# Editing a minibinder against SlmA

The target is the nucleoid occlusion factor SlmA from Ruegeria.

Target sequence: MRDAEKSLPLPRYDRERWLETALNVLATEGGARLRIDSLVKNLGVTKGSFYHHFKNRDEFVRALIDYWSKEFTESVINDVNTSEASASERLLSLTQYVESEGLDQFDIAFRSWAAQDAVVAEALKEVDRRRYEFVKGVFEAIGFEGAELEMRVRLFLVFVSARRSVYTPQSAYDSASETLLRHEFLTQKR

Starting binder sequence: DEDEDEEEDLALQRRIIREVVAMGPRGRSRWAQALILYRRLRRDIGYSRDEARAIARAVDAAQ

The predicted pose of the binder on its target:
């Protein structure tokens, strides 16, 4: 908030600021370091301010995952549902968005955290289920079905979620060109 | 001061719009550009989801 002497901010606006800060901490320091003390210091506020927005740690964790899901998955779904873009262009747009904004860094961080935290793991399974159904619907609309549909959906999701987990040499092509080539490879009908 | 804070938000908004539009069409769809603008307005200014969507759609429509 701009000044400590100002009236208490609106809970909804401040809650999202807390969650956005937490995403940044998660990406840079990992889930084990996602501590109330660190968040309070980062925001320049008190522990009382945290508990104004979140009853406890588990509620905070679930809110964070829900926020992340809505910002990076459900928000895109809403835009696509109101768009006149083809199914293929909607998928490309999602891919370009995720890569331009580095959103896959949060995916890696959440998955690493889930390996060590049952609450995170449980909530992440629901996010994965929603993502699968969304991407499957896009590949269905392009015209794929059966085993080929399922294979293409899994290839897309594994790549988007884990592309930074494996070192690859720097490409001779810029990243936008590689994204387009990969999209064409995955969506081209036979 | 609320007026100065709003002027700072609007100045930042104009800068973000310029930067995202200037990224150009290097294989990037207009829909990706709108999503990028939405995210940056949310992240950097703290606009509501509805306001960030409205601005992103307005910029897209103006192109």
């Amino acid at each position: 908030m701009r000044d400590a002497e100002k009236s208490l901010p609106l809970p909804r606006y401040d809650r999202e600021r807390w969650l956005e800060t937490a995403l940044n901490v998660l990406a840079t320091e990992g889930g084990a370091r996602l501590r109330i003390d660190s968040l309070v210091k980062n925001l320049g506020v008190t522990k009382g301010s945290f508990y104004h927005h979140f009853k406890n740690r588990d509620e905070f964790v679930r809110a964070l995952i829900d926020y992340w899901s809505k910002e990076f998955t459900e928000s895109v779904i809403n835009d696509v549902n109101t768009s006149e873009a083809s199914a293929s262009e909607r998928l490309l747009s999602l891919t370009q968005y995720v890569e331009s904004e580095g959103l896959d860094q949060f995916d890696i961080a959440f998955r690493s955290w889930a390996a060590q935290d049952a609450v995170v793991a449980e909530a992440l399974k629901e996010v994965d289920r929603r993502r699968y159904e969304f991407v499957k619907g896009v590949f269905e609309a392009i015209g794929f079905e059966g085993a080929e549909l399922e294979m293409r959906v899994r290839l897309f999701l594994v790549f988007v979620s884990a592309r930074r987990s494996v070192y690859t040499p720097q490409s001779a092509y810029d990243s936008a060109s590689e994204t387009l080539l990969r999209h064409e490879f995955l969506t081209q009908k036979r | 001061d609320e007026d100065e804070d709003e002027e700072e938000d609007l100045a930042l908004q104009r800068r973000i719009i310029r930067e995202v539009v200037a990224m150009g069409p290097r294989g990037r769809s207009r829909w990706a550009q709108a999503l990028i603008l939405y995210r940056r307005l949310r992240r950097d200014i703290g606009y509501s989801r509805d306001e960030a969507r409205a601005i992103a759609r307005a910029v897209d429509a103006a192109q």

All structures and effects on binding here are a prediction model's presumably reasonable guesses, and none has been measured.

## L35Y

Binder residue L35, in helix 2, rests against the target's V76, D79 and Y97. The first mutant puts a tyrosine there.

Predicted affinity falls, and the starting design remains the current lead. The mutant cannot be placed reliably on the target, so the reason is an inference: a space that suits leucine may not accept a larger, rigid ring with a polar tip.

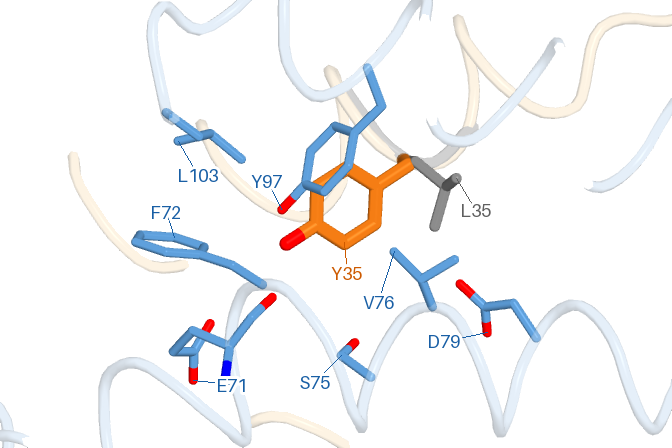
L35Y overlaid on the starting pose, with the old side chain gray, the new one orange, and target residues including V76, D79 and Y97 blue. These views use one predicted model apiece and draw its polar contacts as dashes; some don't hold up in repeat predictions, and the text doesn't count them.

## R28N/R39M/R49D

Three binder arginines change together. R28, in the loop before helix 2, touches target Q96. R39, in helix 2, forms a salt bridge with target E20 and lies against F72 and Y97. R49, in helix 3, pairs with target E71.

Predicted binding is much weaker, with no trustworthy pose. The edits remove positive charges facing an acidic surface, and the new aspartate may repel target E71, though no single edit can be blamed.

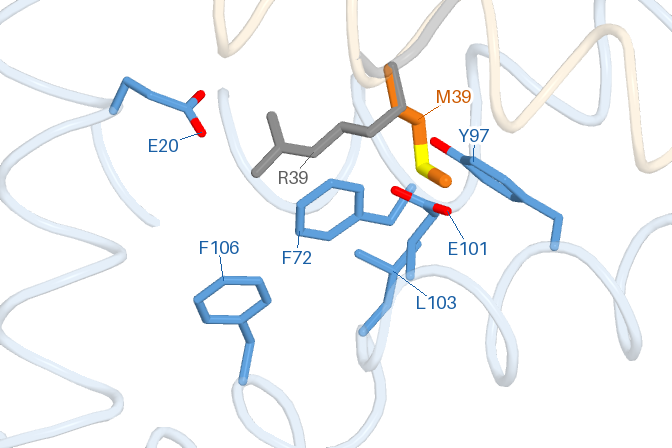
R39M overlaid on the starting pose, near target E20, F72 and Y97.

## R39W

This mutant changes only binder R39, offering tryptophan to its target neighbors E20, F72 and Y97.

The result is a steep fall in predicted affinity, and the new contacts are uncertain. Arginine probably does two jobs here, laying its stem against the aromatic rings while its tip meets the glutamate. Tryptophan has no charge and needs more room.

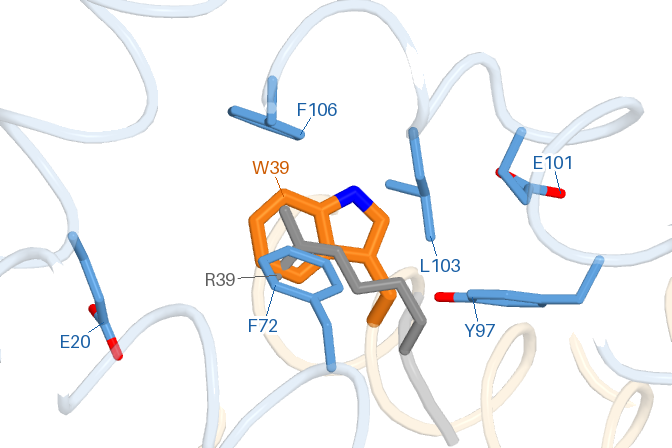
R39W among target E20, F72, Y97 and E101.

## L35I/R42T/R49K

Binder L35, beside target V76, D79 and Y97, becomes isoleucine. R42, which reaches from binder helix 2 to form salt bridges with target E16 and E71, becomes threonine. Binder R49, also paired with E71, becomes lysine.

Predicted affinity drops sharply, and no dependable pose emerges. Threonine is probably too short to reach the glutamates, and it is neutral. The milder-looking edits could matter too, since isoleucine branches closer to the backbone and lysine lacks arginine's broad hydrogen-bonding tip.

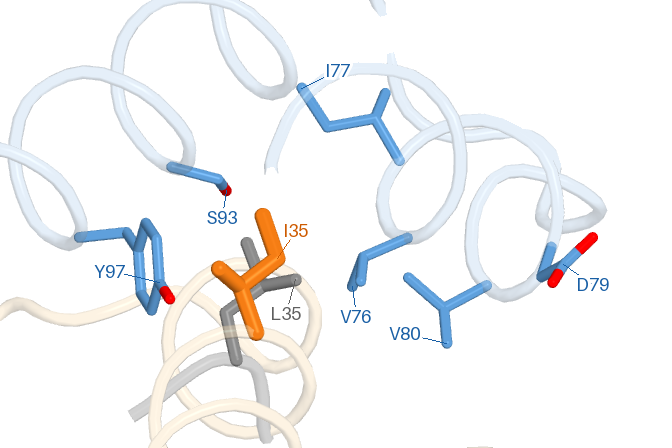
L35I beside target V76, D79, V80 and Y97.

## R49N

Here the only edit is at binder R49, the helix 3 partner of target E71, which becomes asparagine.

This mutant has far weaker predicted binding. Its placement is unresolved, but a short, neutral amide cannot form a salt bridge, which suggests that the link to target E71 matters.

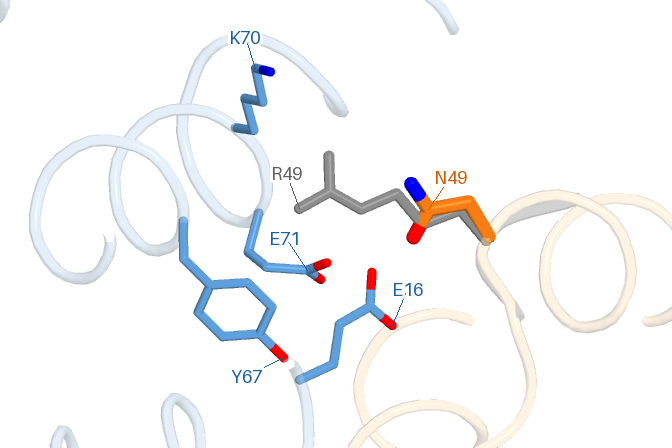
R49N overlaid on the starting pose, with target E16, Y67, K70 and E71.

## R40L/R43K/R53Y

In binder helix 2, R40 and R43 both form salt bridges with target E101, and R43 also leans on target E20. Binder R53, in helix 3, only grazes target S75 and D79. They become leucine, lysine and tyrosine, respectively.

Predicted affinity falls a long way. Poorer charge pairing around target E101 is a plausible cause, but without a reliable structure or separate mutants, the share of each edit is unknown.

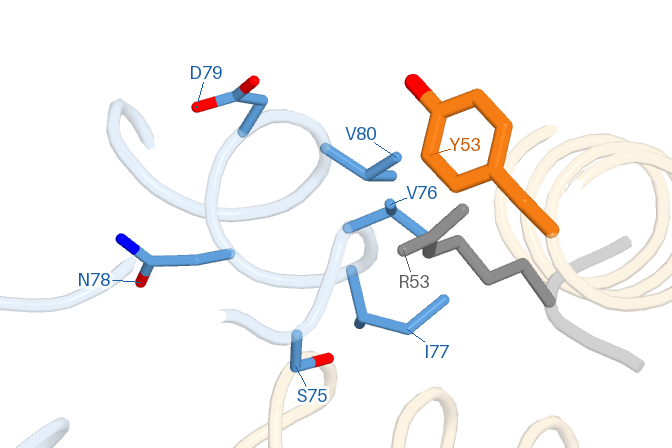
R53Y alongside the target stretch from S75 to V80.

## R49L

Binder R49 gives up its pairing with target E71 again, this time for a hydrophobic leucine.

Predicted binding is weaker, though the loss is smaller than with asparagine. Both results fit a need for the salt bridge. Neither mutant yields a convincing pose, so contacts cannot explain why leucine costs less.

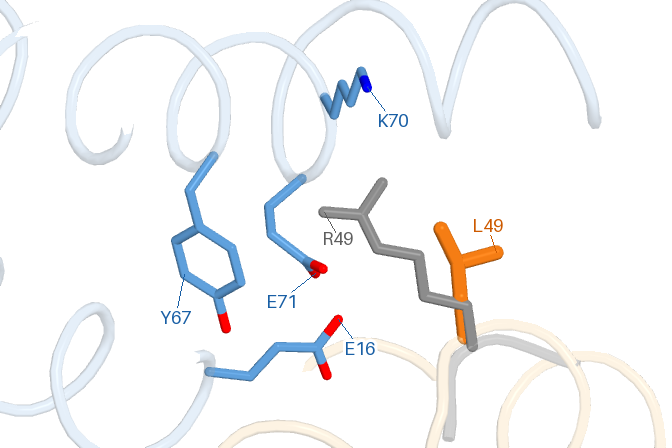
R49L overlaid on the starting pose, near target Y67, K70 and E71.

## R40D

Binder R40 lies against target E101 and pairs with its charge. Aspartate shortens the side chain and reverses that charge on the binder's side.

A large drop in predicted affinity follows, and the binding geometry becomes uncertain. Losing the salt bridge is the likely cause, perhaps compounded by repulsion between the two acids.

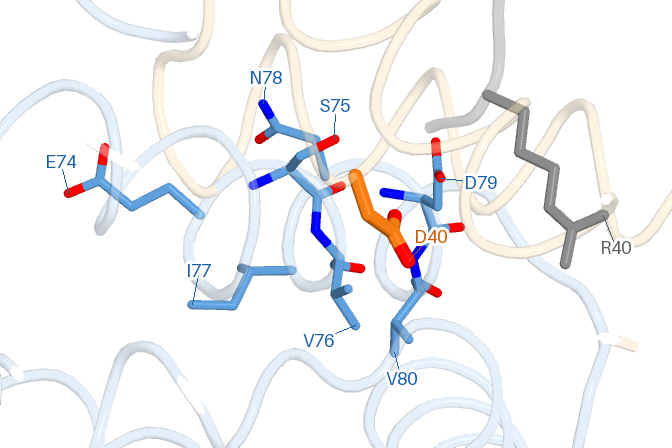
R40D overlaid on the starting pose, with target residues E74 through V80 drawn.

## A32F/R39W/A56V

Binder A32, in helix 2, sits against target S93 and Q96 and becomes phenylalanine. R39W returns beside target E20, F72 and Y97. Binder A56, in helix 3, has no consistent target contact and becomes valine.

Predicted binding is much weaker, and the model settles on no clear arrangement. R39W caused a large loss by itself, so this mutant says little about the other two edits, except that they do not rescue it.

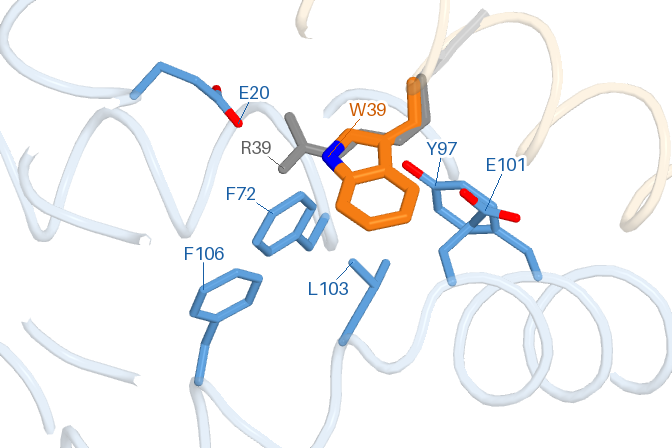
R39W from the triple mutant overlaid on the starting pose, near target E20, F72 and Y97.

## S29T

In the binder loop, S29 hydrogen-bonds to target S93 and makes a backbone hydrogen bond to target Q96. Threonine keeps the hydroxyl and adds a methyl group.

Predicted affinity rises, making this mutant the current lead. T29 retains those hydrogen bonds and now touches target L92. Elsewhere, binder R39 gains contact with target E101, while binder W31 loses contact with target S83. The methyl probably helps by reaching a hydrophobic neighbor without disturbing the polar interactions.

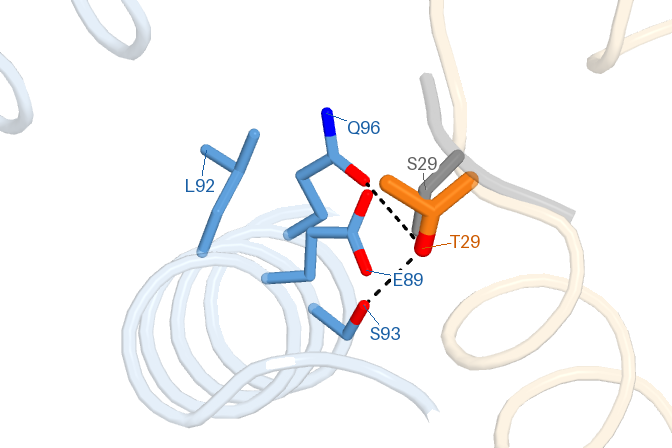
S29T with target E89, L92, S93 and Q96.

## L35Y/I36W/R39V

With S29T carried forward, this mutant edits the middle of binder helix 2. In the current lead, L35 meets target V76, I77, V80 and Y97, and binder I36 meets target Y97, S100 and E101. Binder R39 pairs with target E20 and touches F72, Y97 and E101.

Predicted affinity falls heavily, leaving no credible pose. L35Y was already unfavorable alone. Tryptophan may add crowding around target Y97, and valine cannot replace the arginine's reach or charge.

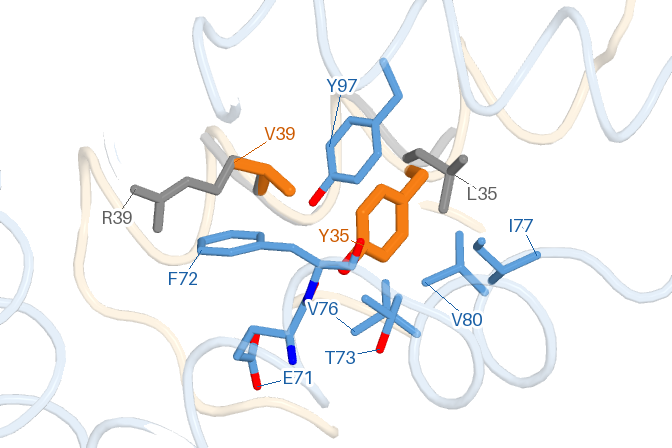
L35Y and R39V overlaid on the current lead's pose, near target F72, V76, V80 and Y97.

## L35M/Y38N/R40N

Methionine replaces binder L35 at the patch around target V76 and Y97. Asparagine replaces both binder Y38, which hydrogen-bonds to target E71 and touches V76 and V80, and binder R40, the partner of target E101. All three edits lie in helix 2.

Compared with the current lead, predicted binding is far weaker. The new contacts cannot be read with confidence. Loss of the salt bridge would fit the other R40 mutants, but reduced packing may also contribute.

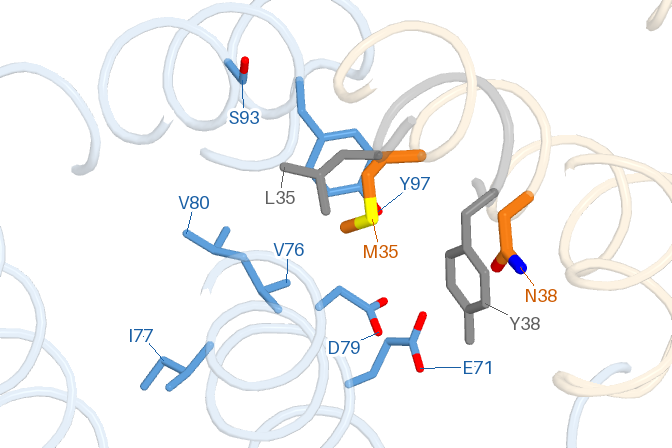
L35M and Y38N with target E71, V76, V80 and Y97.

## R28Y

Binder R28 rests on target Q96 from the loop and forms no salt bridge with the target. This edit makes it a tyrosine.

Predicted binding is much stronger, and the current lead now carries R28Y/S29T. Y28 still lies against target Q96. Nearby, binder T29 gains contact with target E89, and binder W31 with target V80 and L94. A flat ring may cover the glutamine better than a flexible arginine does, helping to seat the loop and the start of helix 2.

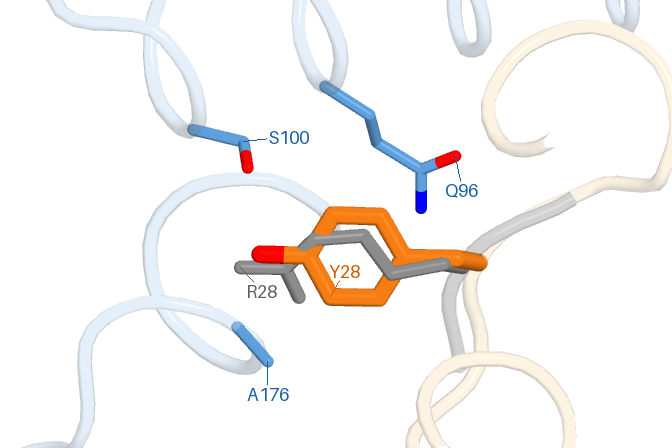
R28Y beside target Q96, S100 and A176.

## R40Y

The same arginine-to-tyrosine swap now goes to binder R40, which contacts target E101 and forms a salt bridge with it.

Predicted affinity falls steeply, so the edit is not kept. Y40 finds no lasting target contact, and the pose shifts. Binder W31 picks up target N81, and binder Y38 picks up target E71 and V80. Meanwhile, binder T29, W31 and I36 lose target E89, L94 and Y97, respectively. The salt bridge seems to help hold the whole helix in position.

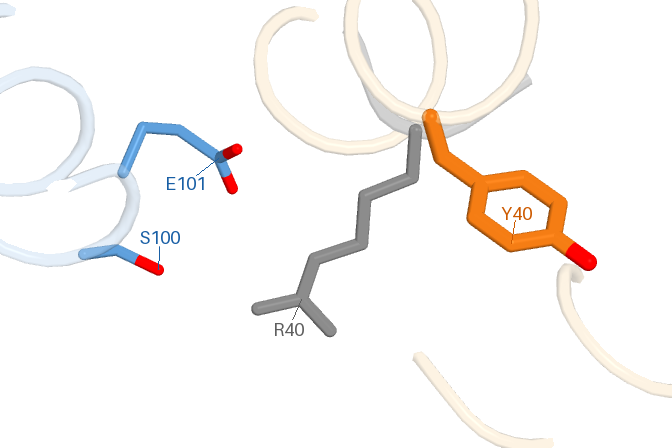
R40Y with target S100 and E101.

## Y28F/W31L/Y38K

Binder Y28, against target Q96, loses its hydroxyl. Binder W31, early in helix 2, touches target V80, R90, S93 and L94 and shrinks to leucine. Binder Y38, which in the current lead only brushes target E71 and S75, becomes lysine.

Predicted affinity rises, and this mutant becomes the current lead. F28 covers target Q96 and S100, while L31 nestles among target V80, S83, A85, R90 and S93. K38 hydrogen-bonds to target S75 and forms a salt bridge with D79, and binder R42 now also rests against target E71. The new charge pair and the altered packing could each help, but their effects cannot be separated.

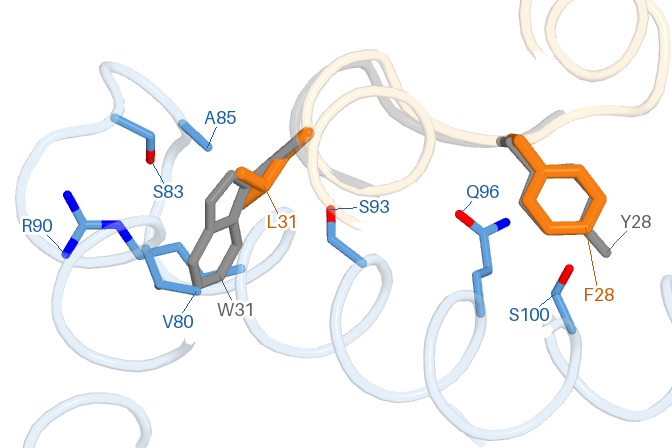
W31L and Y28F with target V80, S83, A85, R90, S93, Q96 and S100.

## The design with R28F/S29T/W31L/Y38K

The best design of the series carries these four edits. Its predicted binding is much stronger than that of the start, and its interface is modelled with confidence.

Final binder sequence: DEDEDEEEDLALQRRIIREVVAMGPRGFTRLAQALILKRRLRRDIGYSRDEARAIARAVDAAQ

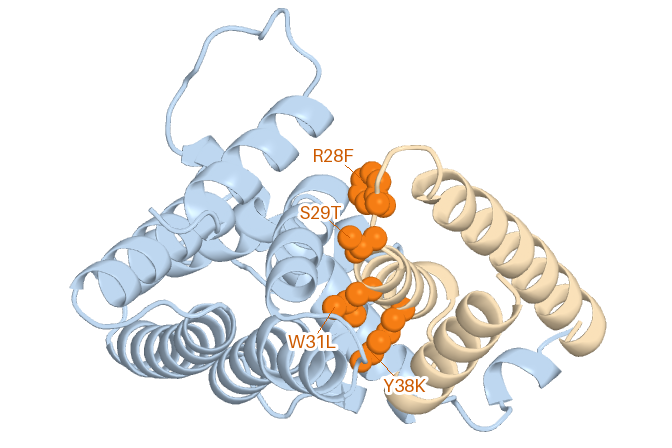
The final complex, with the target pale blue, the binder pale orange, and side chains that differ from the start as orange spheres.

## What SlmA wants from a binder

The predictions favor long, positively charged side chains facing the target's acids. Binder R39 pairs with target E20, binder R40 and R43 with target E101, binder R42 with target E16 and E71, and binder R49 with target E71. Single edits support keeping arginine at 39, 40 and 49, while the evidence at 42 and 43 comes only from combined edits. In the final model, binder K38 and R53 also pair with target D79.

In the binder loop, the predictions favor an aromatic ring at 28 against target Q96, and threonine at 29 to hydrogen-bond with target S93 while touching L92. Along binder helix 2, the best design uses the modestly sized nonpolar residues L31, A32, L35 and I36 to cover the surface around target V80, S93 and Y97.

The changes to avoid are neutralizing or reversing the salt-bridging arginines and putting a large ring in the middle of helix 2, most clearly at 35, 39 and 40. Before replacing an arginine, check what its charge is doing: tyrosine greatly raises predicted affinity at binder position 28, where the charge has no target partner, and greatly lowers it at 40, where it has one.